# Loop mutations in a nanobody against a family 25 glycosyl hydrolase

The starting design is a 125-residue nanobody with no reliably defined position on its target, a family 25 glycosyl hydrolase from Clostridia. All structures and changes in binding described here are computational predictions, unconfirmed by measurement.

Target sequence: MKGGGFVGAFGIDVSSLQGNVEWPEVKRAGVGFAMLRAGFGSGSIDVQFRRNAQECARNGIPFGAYWLSYACAPEMAREEARQCLEIMEDYQVAYPVCIAFGQDSVRYVRSRGVTVTRELATRIVEAFCGRVEEAGCSAMYYSGPDFLERMFDGRLREKYALWFAGDAGRAGDGDIAMWQYSRRGKVSGIDGDAGLDLAFCGEAGTGGEAIGSTI

Starting nanobody sequence: QVQLQESGGGLVQAGGSLRLSCAASGGTVPLPTMGWFRQAPGKEREFVAASIWGVEDPYYADSVRGRFTISRDNAKNTVYLEMNSLKPEDTAVYYCAASVFPTSGELRESEVDFWGQGTQVTVSS

The two are predicted to dock like this:
């Protein structure tokens, strides 16, 4: 993972679970980008998203959005993407739009009587990411090492940017666009835990501009 | 260019305490990992402690665990090493070190992007 020539931007990820974030303090702490939960499931908007997006803009913190998927089928994931994009349209979103389909997603899908296969999980991510790209935005998906190996087909890594969550020793081979290196970050301006992220850029750590310039 | 400046070294009796400081300047990029190495006369430089930005639990070498405490002041872009119960074996030049990436454990020399000039700590018997 380490070597000469790597360029990273340091960031955080938050949702309504962090309450009222003090964004000027977050900026002063050196945070260079944020990933903000826009919503989850079918049309549930994160109650802090609009405040967080406005405050990021006011404080010069470029941001992206993520959606906690509860899609049971690809067409539902495509609708989740549409809803995410609709909420975002009032803002300049410089970082990717990301689907999070993880253990909570699997648990929900199973509770609806649907078997979660590798193909279904992969198609859900493709449907979300495809819809995001149709809108001219950068698409991304979030995964830890177990989901990468067990629940997703390798074709996703060839098609879409990966937001990897896990220990540095489990980062594996292949390109990673963003690395969540902790879920228990202590950040000035935030009560409780936040995600800690490092964004990689092949050209200069300007990923926010390059990623978000199509919105 | 990022520069690291140590201070706080000196002479202390065994059982005593010292506090080292390392201030980072010259860059606008946060330094995810900051830490300390030391080099005793005639020995290789060895890892002492590391603090990763935003991560609550620091990493320590076994030889200092429980005696040394690393901390950060992010507003001042400064890392500290509080050294207690000092032993003659702790006598060394102490180097501040930083990486532009978070580490998963001990900070290795190969992972260090910036070094300080070093500060002498001498523990007398």
């Amino acid at each position: 993972m380490k070597g000469g020539g790597f360029v990273g931007a340091f960031g955080i990820d938050v949702s309504s679970l962090q309450g009222n974030v003090e964004w000027p303090e977050v900026k002063r702490a050196g945070v260079g980008f944020a990933m903000l939960r826009a919503g989850f499931g079918s049309g549930s908007i994160d109650v802090q998203f609009r405040r967080n997006a406005q405050e990021c803009a006011r404080n010069g913190i470029p941001f992206g959005a993520y959606w906690l998927s509860y899609a049971c089928a690809p067409e539902m994931a495509r609708e989740e993407a549409r809803q995410c994009l609709e909420i975002m349209e009032d803002y300049q979103v410089a970082y990717p739009v990301c689907i999070a389909f993880g253990q909570d997603s699997v648990r929900y899908v199973r509770s609806r009587g649907v078997t979660v296969t590798r193909e279904l999980a992969t198609r859900i991510v493709e449907a979300f990411c495809g819809r995001v790209e149709e809108a001219g935005c950068s698409a991304m998906y979030y995964s830890g090492p177990d989901f990468l190996e067990r629940m997703f087909d390798g074709r996703l890594r060839e098609k879409y940017a990966l937001w990897f969550a896990g220990d540095a020793g489990r980062a594996g081979d292949g390109d990673i666009a963003m690395w969540q290196y902790s879920r228990r970050g202590k950040v000035s301006g935030i009560d409780g835990d936040a995600g800690l992220d490092l964004a990689f850029c092949g050209e200069a750590g300007t990923g926010g501009e390059a990623i978000g310039s199509t919105i | 260019q990022v520069q690291l400046q140590e201070s706080g070294g000196g002479l202390v009796q065994a059982g005593g305490s010292l506090r080292l400081s390392c201030a980072a300047s010259g860059g606008t990029v946060p330094l995810p990992t900051m830490g300390w190495f030391r080099q005793a006369p005639g020995k290789e430089r060895e890892f002492v402690a590391a603090s990763i930005w935003g991560v609550e639990d620091p990493y320590y070498a076994d030889s200092v665990r429980g005696r040394f405490t690393i901390s950060r002041d992010n507003a001042k872009n400064t890392v500290y090493l509080e050294m207690n119960s000092l032993k003659p074996e702790d006598t060394a030049v102490y180097y501040c070190a930083a990486s532009v990436f978070p580490t998963s454990g001990e900070l290795r020399e190969s992972e260090v992007d910036f070094w300080g000039q070093g500060t002498q700590v001498t523990v007398s018997s």

Numbering is sequential along each chain and follows no antibody scheme. Residues belong to the nanobody unless assigned to the target. Each variant is made from, and compared with, the best design so far, called the baseline.

## The three binding loops

Gly54→Asn, in CDR2, is predicted to weaken binding. Asparagine adds a polar side chain and restricts the backbone, but neither design is placed securely enough to link this to a contact.

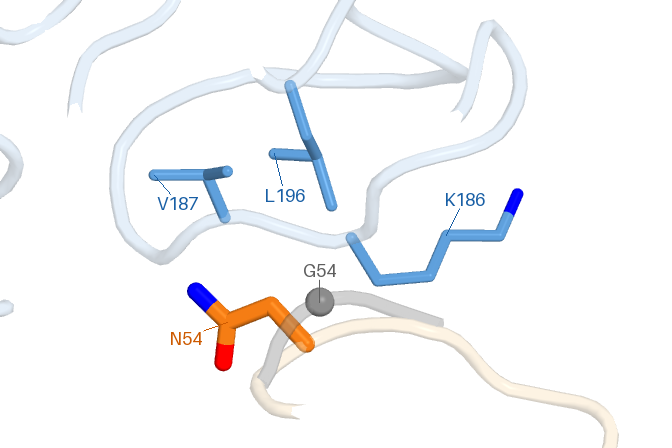
Gly54→Asn, with the old residue in gray, the new side chain in orange and target Lys186, Val187 and Leu196 in blue. The close-ups each come from a single predicted structure, whose polar contacts are dashed; the description keeps to bonds found in a majority of the models.

With Pro30→Gly, in CDR1, predicted affinity is lower. The pose remains uncertain, so a cost from loosening the loop is only a possible explanation.

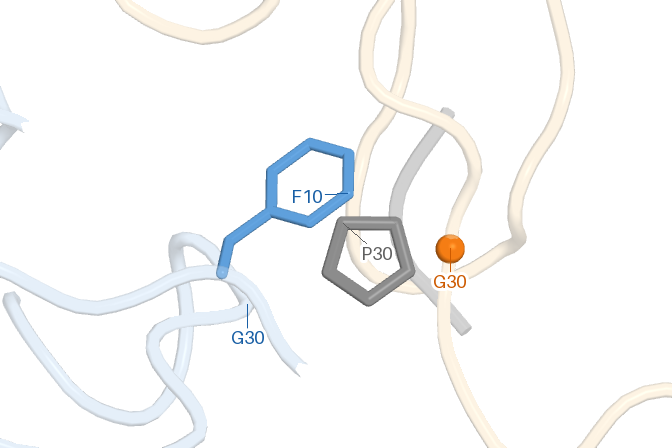
Pro30→Gly, shown with target Phe10 and Gly30.

The CDR2 pair Trp53→Arg + Val55→Ser also lowers predicted affinity. Hydrophobic side chains give way to a charged and a polar one, although without a settled pose or separate variants the loss cannot be assigned to either.

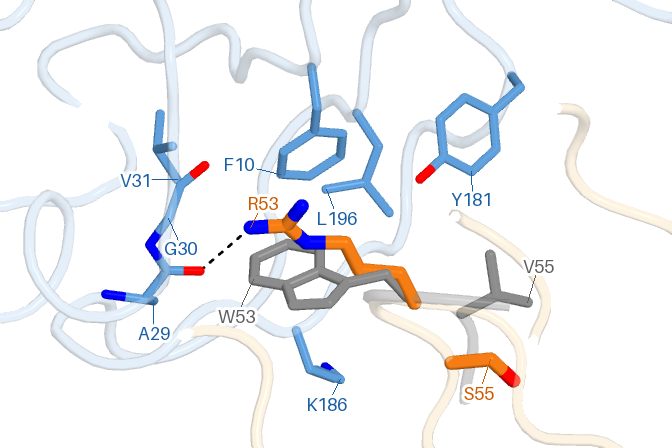
Trp53→Arg + Val55→Ser, with target residues including Phe10, Ala29, Val31 and Tyr181.

Glu111→Gln, in CDR3, is predicted to weaken binding, leaving the starting design as the baseline. The mutation removes a negative charge with little change in size, and there are no dependable contacts to explain its effect.

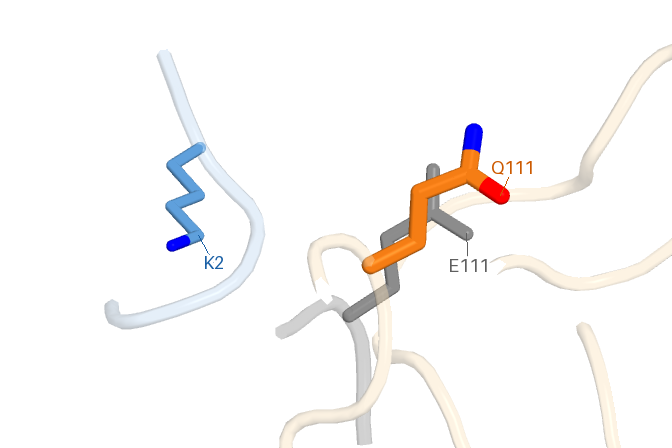
Glu111→Gln, shown with target Lys2.

For Phe101→Leu, in CDR3, predicted affinity is higher, and the variant becomes the baseline. The nanobody now takes a defined pose, with Leu101 against target Met1 and Phe200. Leucine preserves hydrophobic character and may fit this surface more readily than the larger, rigid ring.

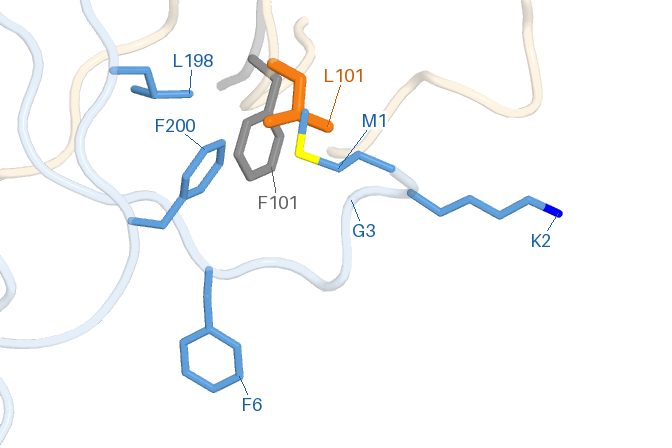
Phe101→Leu, with target residues including Met1, Leu198 and Phe200.

## The aromatic patch and its surroundings

Pro32→Ile, in CDR1, is predicted to strengthen binding and is carried forward alongside Leu101. Proline only grazes target Leu198, whereas isoleucine rests against target Phe10, Tyr181 and Leu198. The branched side chain extends farther from the backbone, and the gain probably comes from covering more of this largely nonpolar patch.

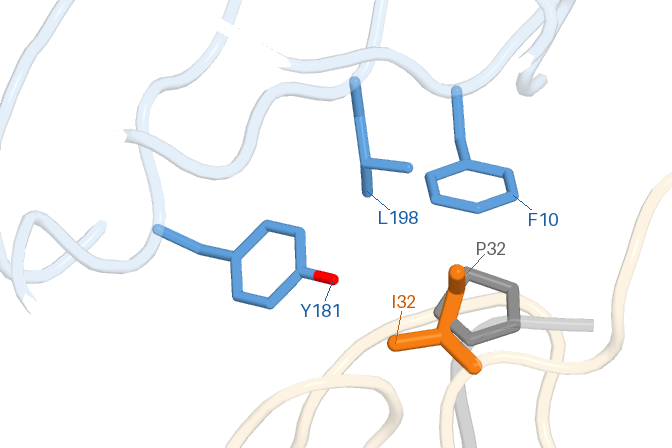
Pro32→Ile, shown with target Phe10, Tyr181 and Leu198.

Asp57→Glu, in CDR2, leaves predicted affinity about the same, and the baseline stands. Neither residue makes a persistent contact with the target, which fits the indifference to a longer side chain of the same charge.

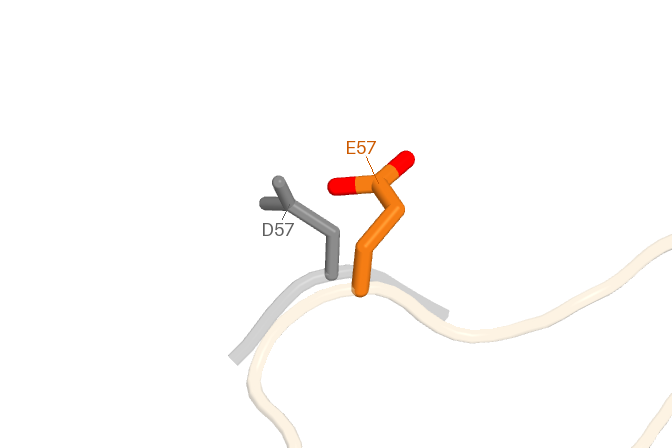
Asp57→Glu, with no target residue near enough to be drawn.

With Ile52→Lys, also in CDR2, predicted affinity is much lower. Ile52 lies against target Tyr181 in the baseline, while the variant can no longer be placed reliably. A likely reason is that lysine brings a charge, costly to strip of water, to the edge of the aromatic patch.

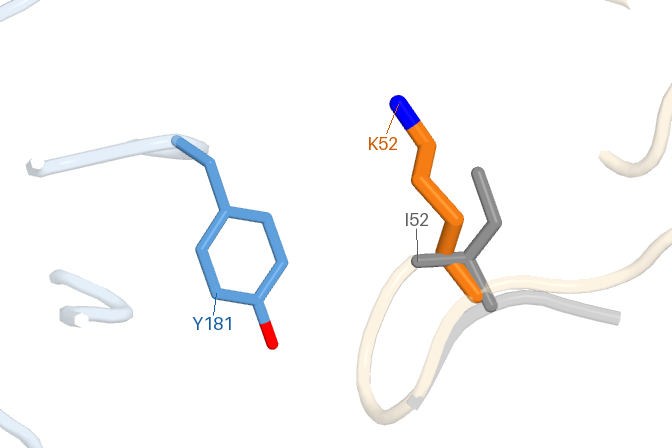
Ile52→Lys, shown with target Tyr181.

Leu101→Arg is predicted to leave binding essentially unchanged, so leucine stays. Its contact with target Phe200 is exchanged for a hydrogen bond from arginine to the backbone of target Gly5. The interactions may roughly compensate, suggesting that this position accepts either chemistry from a side chain more flexible than phenylalanine.

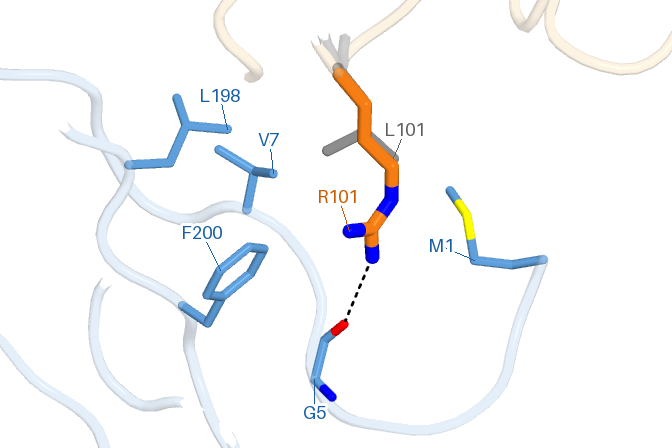
Leu101→Arg, with target residues including Gly5, Val7 and Phe200.

## CDR2 and the target loop at Lys186

Glu56→Tyr is predicted to weaken binding greatly. Glu56 sits against target Lys186, and with tyrosine the pose becomes uncertain. An acidic side chain plausibly suits the neighbouring positive charge, although the modelled contact is not a defined salt bridge, and the bulk of the ring could also be responsible.

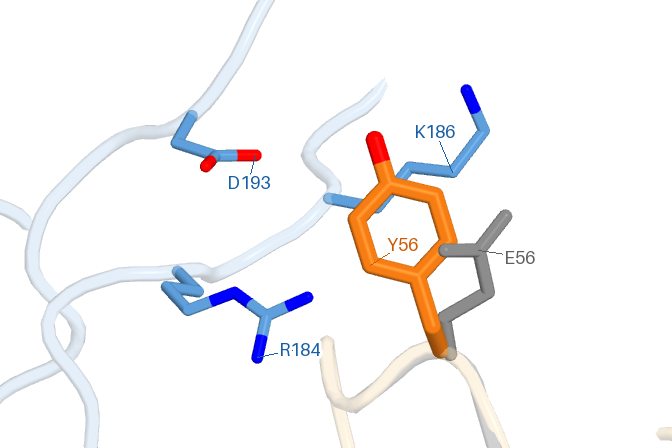
Glu56→Tyr, shown with target Arg184, Lys186 and Asp193.

Gly54→Arg likewise gives a much lower predicted affinity. In the baseline, the backbone of Gly54 forms a hydrogen bond with the backbone of target Lys186, while the variant lacks a settled position. Such a bond requires the main chains to approach closely, and glycine probably permits this through its small size and conformational freedom. The earlier loss with asparagine is consistent with that reading.

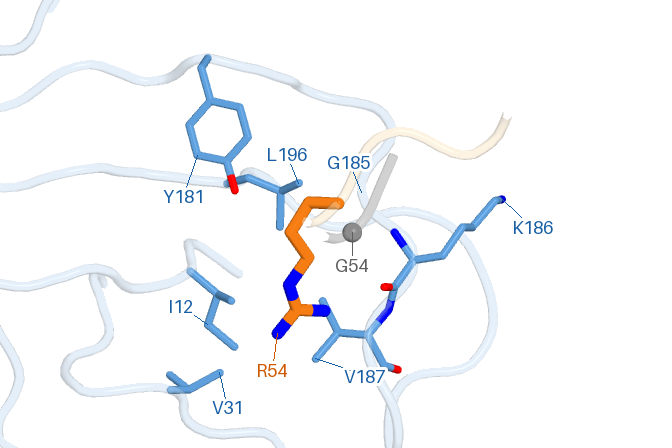
Gly54→Arg laid onto the baseline pose, with target residues including Gly185, Lys186 and Val187.

## Around target Tyr181 and Leu198

For Pro102→Gly, in CDR3, predicted affinity is far lower. The proline ring nestles against target Trp179, Tyr181 and Leu198, and without it no dependable pose remains. Proline often pairs well with aromatic rings and also stiffens a loop, so glycine may sacrifice both contact surface and shape.

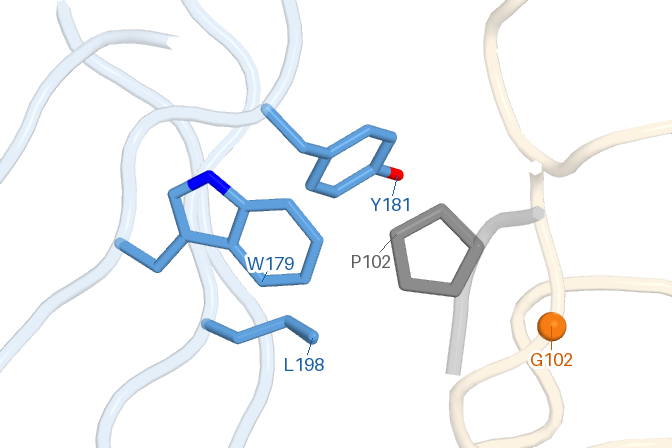
Pro102→Gly laid onto the baseline pose, with target Trp179, Tyr181 and Leu198.

Ile32→Thr + Pro102→Arg is predicted to weaken binding sharply. The original residues together cover target Phe10, Trp179, Tyr181 and Leu198, and their more polar replacements leave the placement unresolved. A hydroxyl and a charged group seem poorly suited to this patch, but their separate effects are unknown.

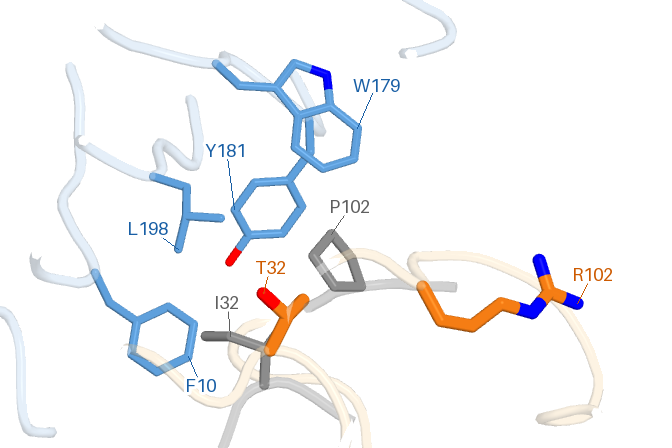
Ile32→Thr + Pro102→Arg, shown with target Phe10, Trp179, Tyr181 and Leu198.

Ile52→Val makes little difference to predicted affinity and is not adopted. The shorter valine only brushes target Tyr181, while Pro30 gains a contact with target Ala9 that may offset the loss. Set beside the lysine variant, this suggests that nonpolar character matters more than exact length at position 52.

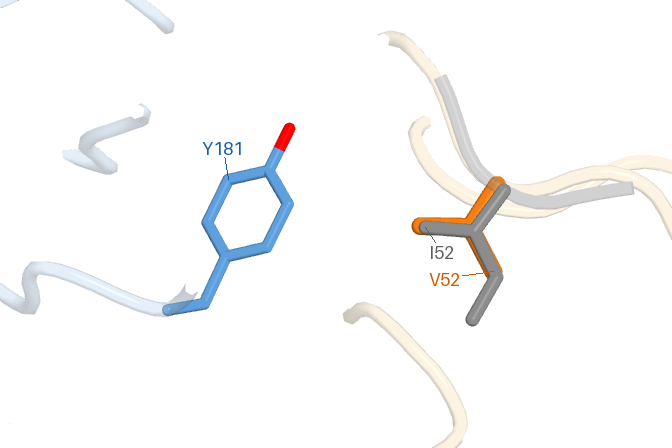
Ile52→Val, shown with target Tyr181.

## Along CDR1 and CDR2

With Leu31→Val + Asp57→Glu, predicted affinity is higher, and both mutations enter the baseline. Neither position holds a lasting contact with the target before or after, so the contacts do not explain the gain. Asp57→Glu alone is neutral on the same background, which points to Val31 or to the combination, perhaps acting through loop shape.

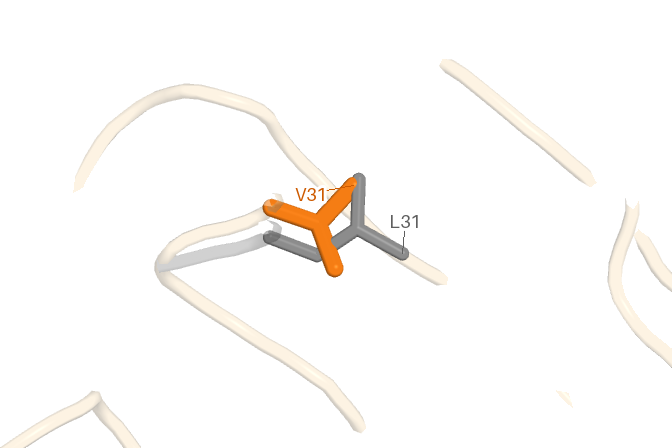
Leu31→Val, with no target residue near enough to be drawn.

Gly54→Trp + Glu56→Gln is predicted to weaken binding severely, and the baseline is retained. Both original residues engage target Lys186, glycine through its backbone hydrogen bond and glutamate by lying against it, whereas the variant has no well-defined pose. Crowding by tryptophan would agree with the other mutations at position 54, but the lost charge at position 56 may contribute too.

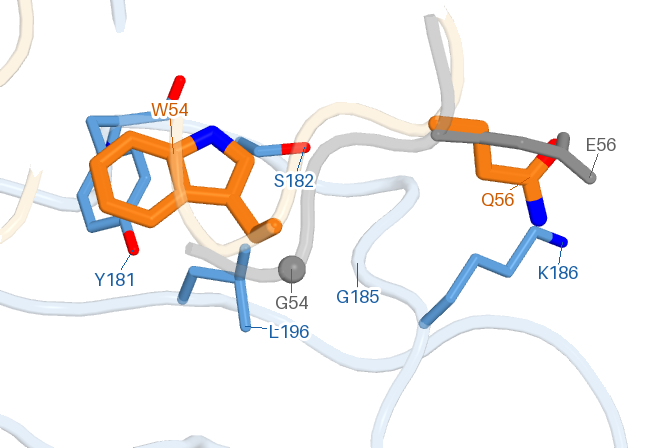
Gly54→Trp + Glu56→Gln laid onto the baseline pose, with target residues including Tyr181, Gly185 and Lys186.

## The interface as a whole

The best design carries Leu31→Val + Pro32→Ile + Asp57→Glu + Phe101→Leu. Its predicted affinity is much higher than that of the starting design, and its interface is modelled with moderate confidence.

Final nanobody sequence: QVQLQESGGGLVQAGGSLRLSCAASGGTVPVITMGWFRQAPGKEREFVAASIWGVEEPYYADSVRGRFTISRDNAKNTVYLEMNSLKPEDTAVYYCAASVLPTSGELRESEVDFWGQGTQVTVSS

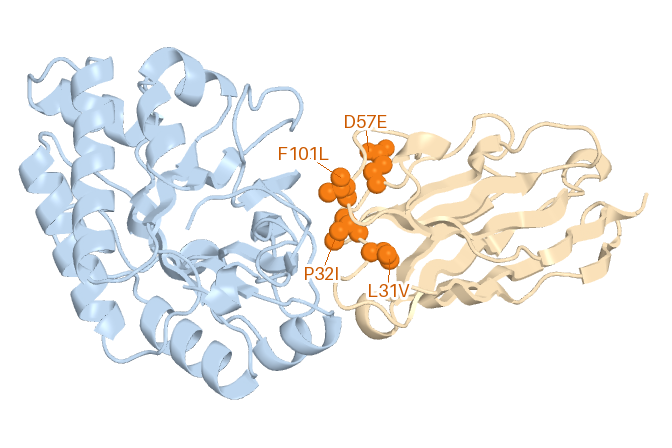
The final complex, with the target in pale blue, the nanobody in pale orange and side chains that differ from the start as orange spheres.

The predictions favor a binder that covers target Phe10, Trp179, Tyr181 and Leu198 with nonpolar side chains: a branched aliphatic residue such as isoleucine at position 32, proline at 102, and isoleucine or valine at 52. Position 101 is more permissive, with leucine preferred to phenylalanine and arginine about equal to leucine.

In the final model, Trp53 lies against target Phe10, Ala29, Val31, Val187 and Leu196. It also forms a hydrogen bond to the backbone of target Ala29, while its own backbone bonds to target Tyr181. These contacts argue for keeping it, although it is never mutated alone. Val29 and Val100 meet target Gly8 and Val7, respectively, but their preferences are untested.

Beside target Lys186, the predictions favor glycine at position 54 and glutamate at 56. Away from direct contact, they support keeping Val31 and Glu57 together. They weigh against adding a side chain at position 54, placing lysine at 52 or tyrosine at 56, removing the proline ring at 102, and making positions 32 and 102 polar together.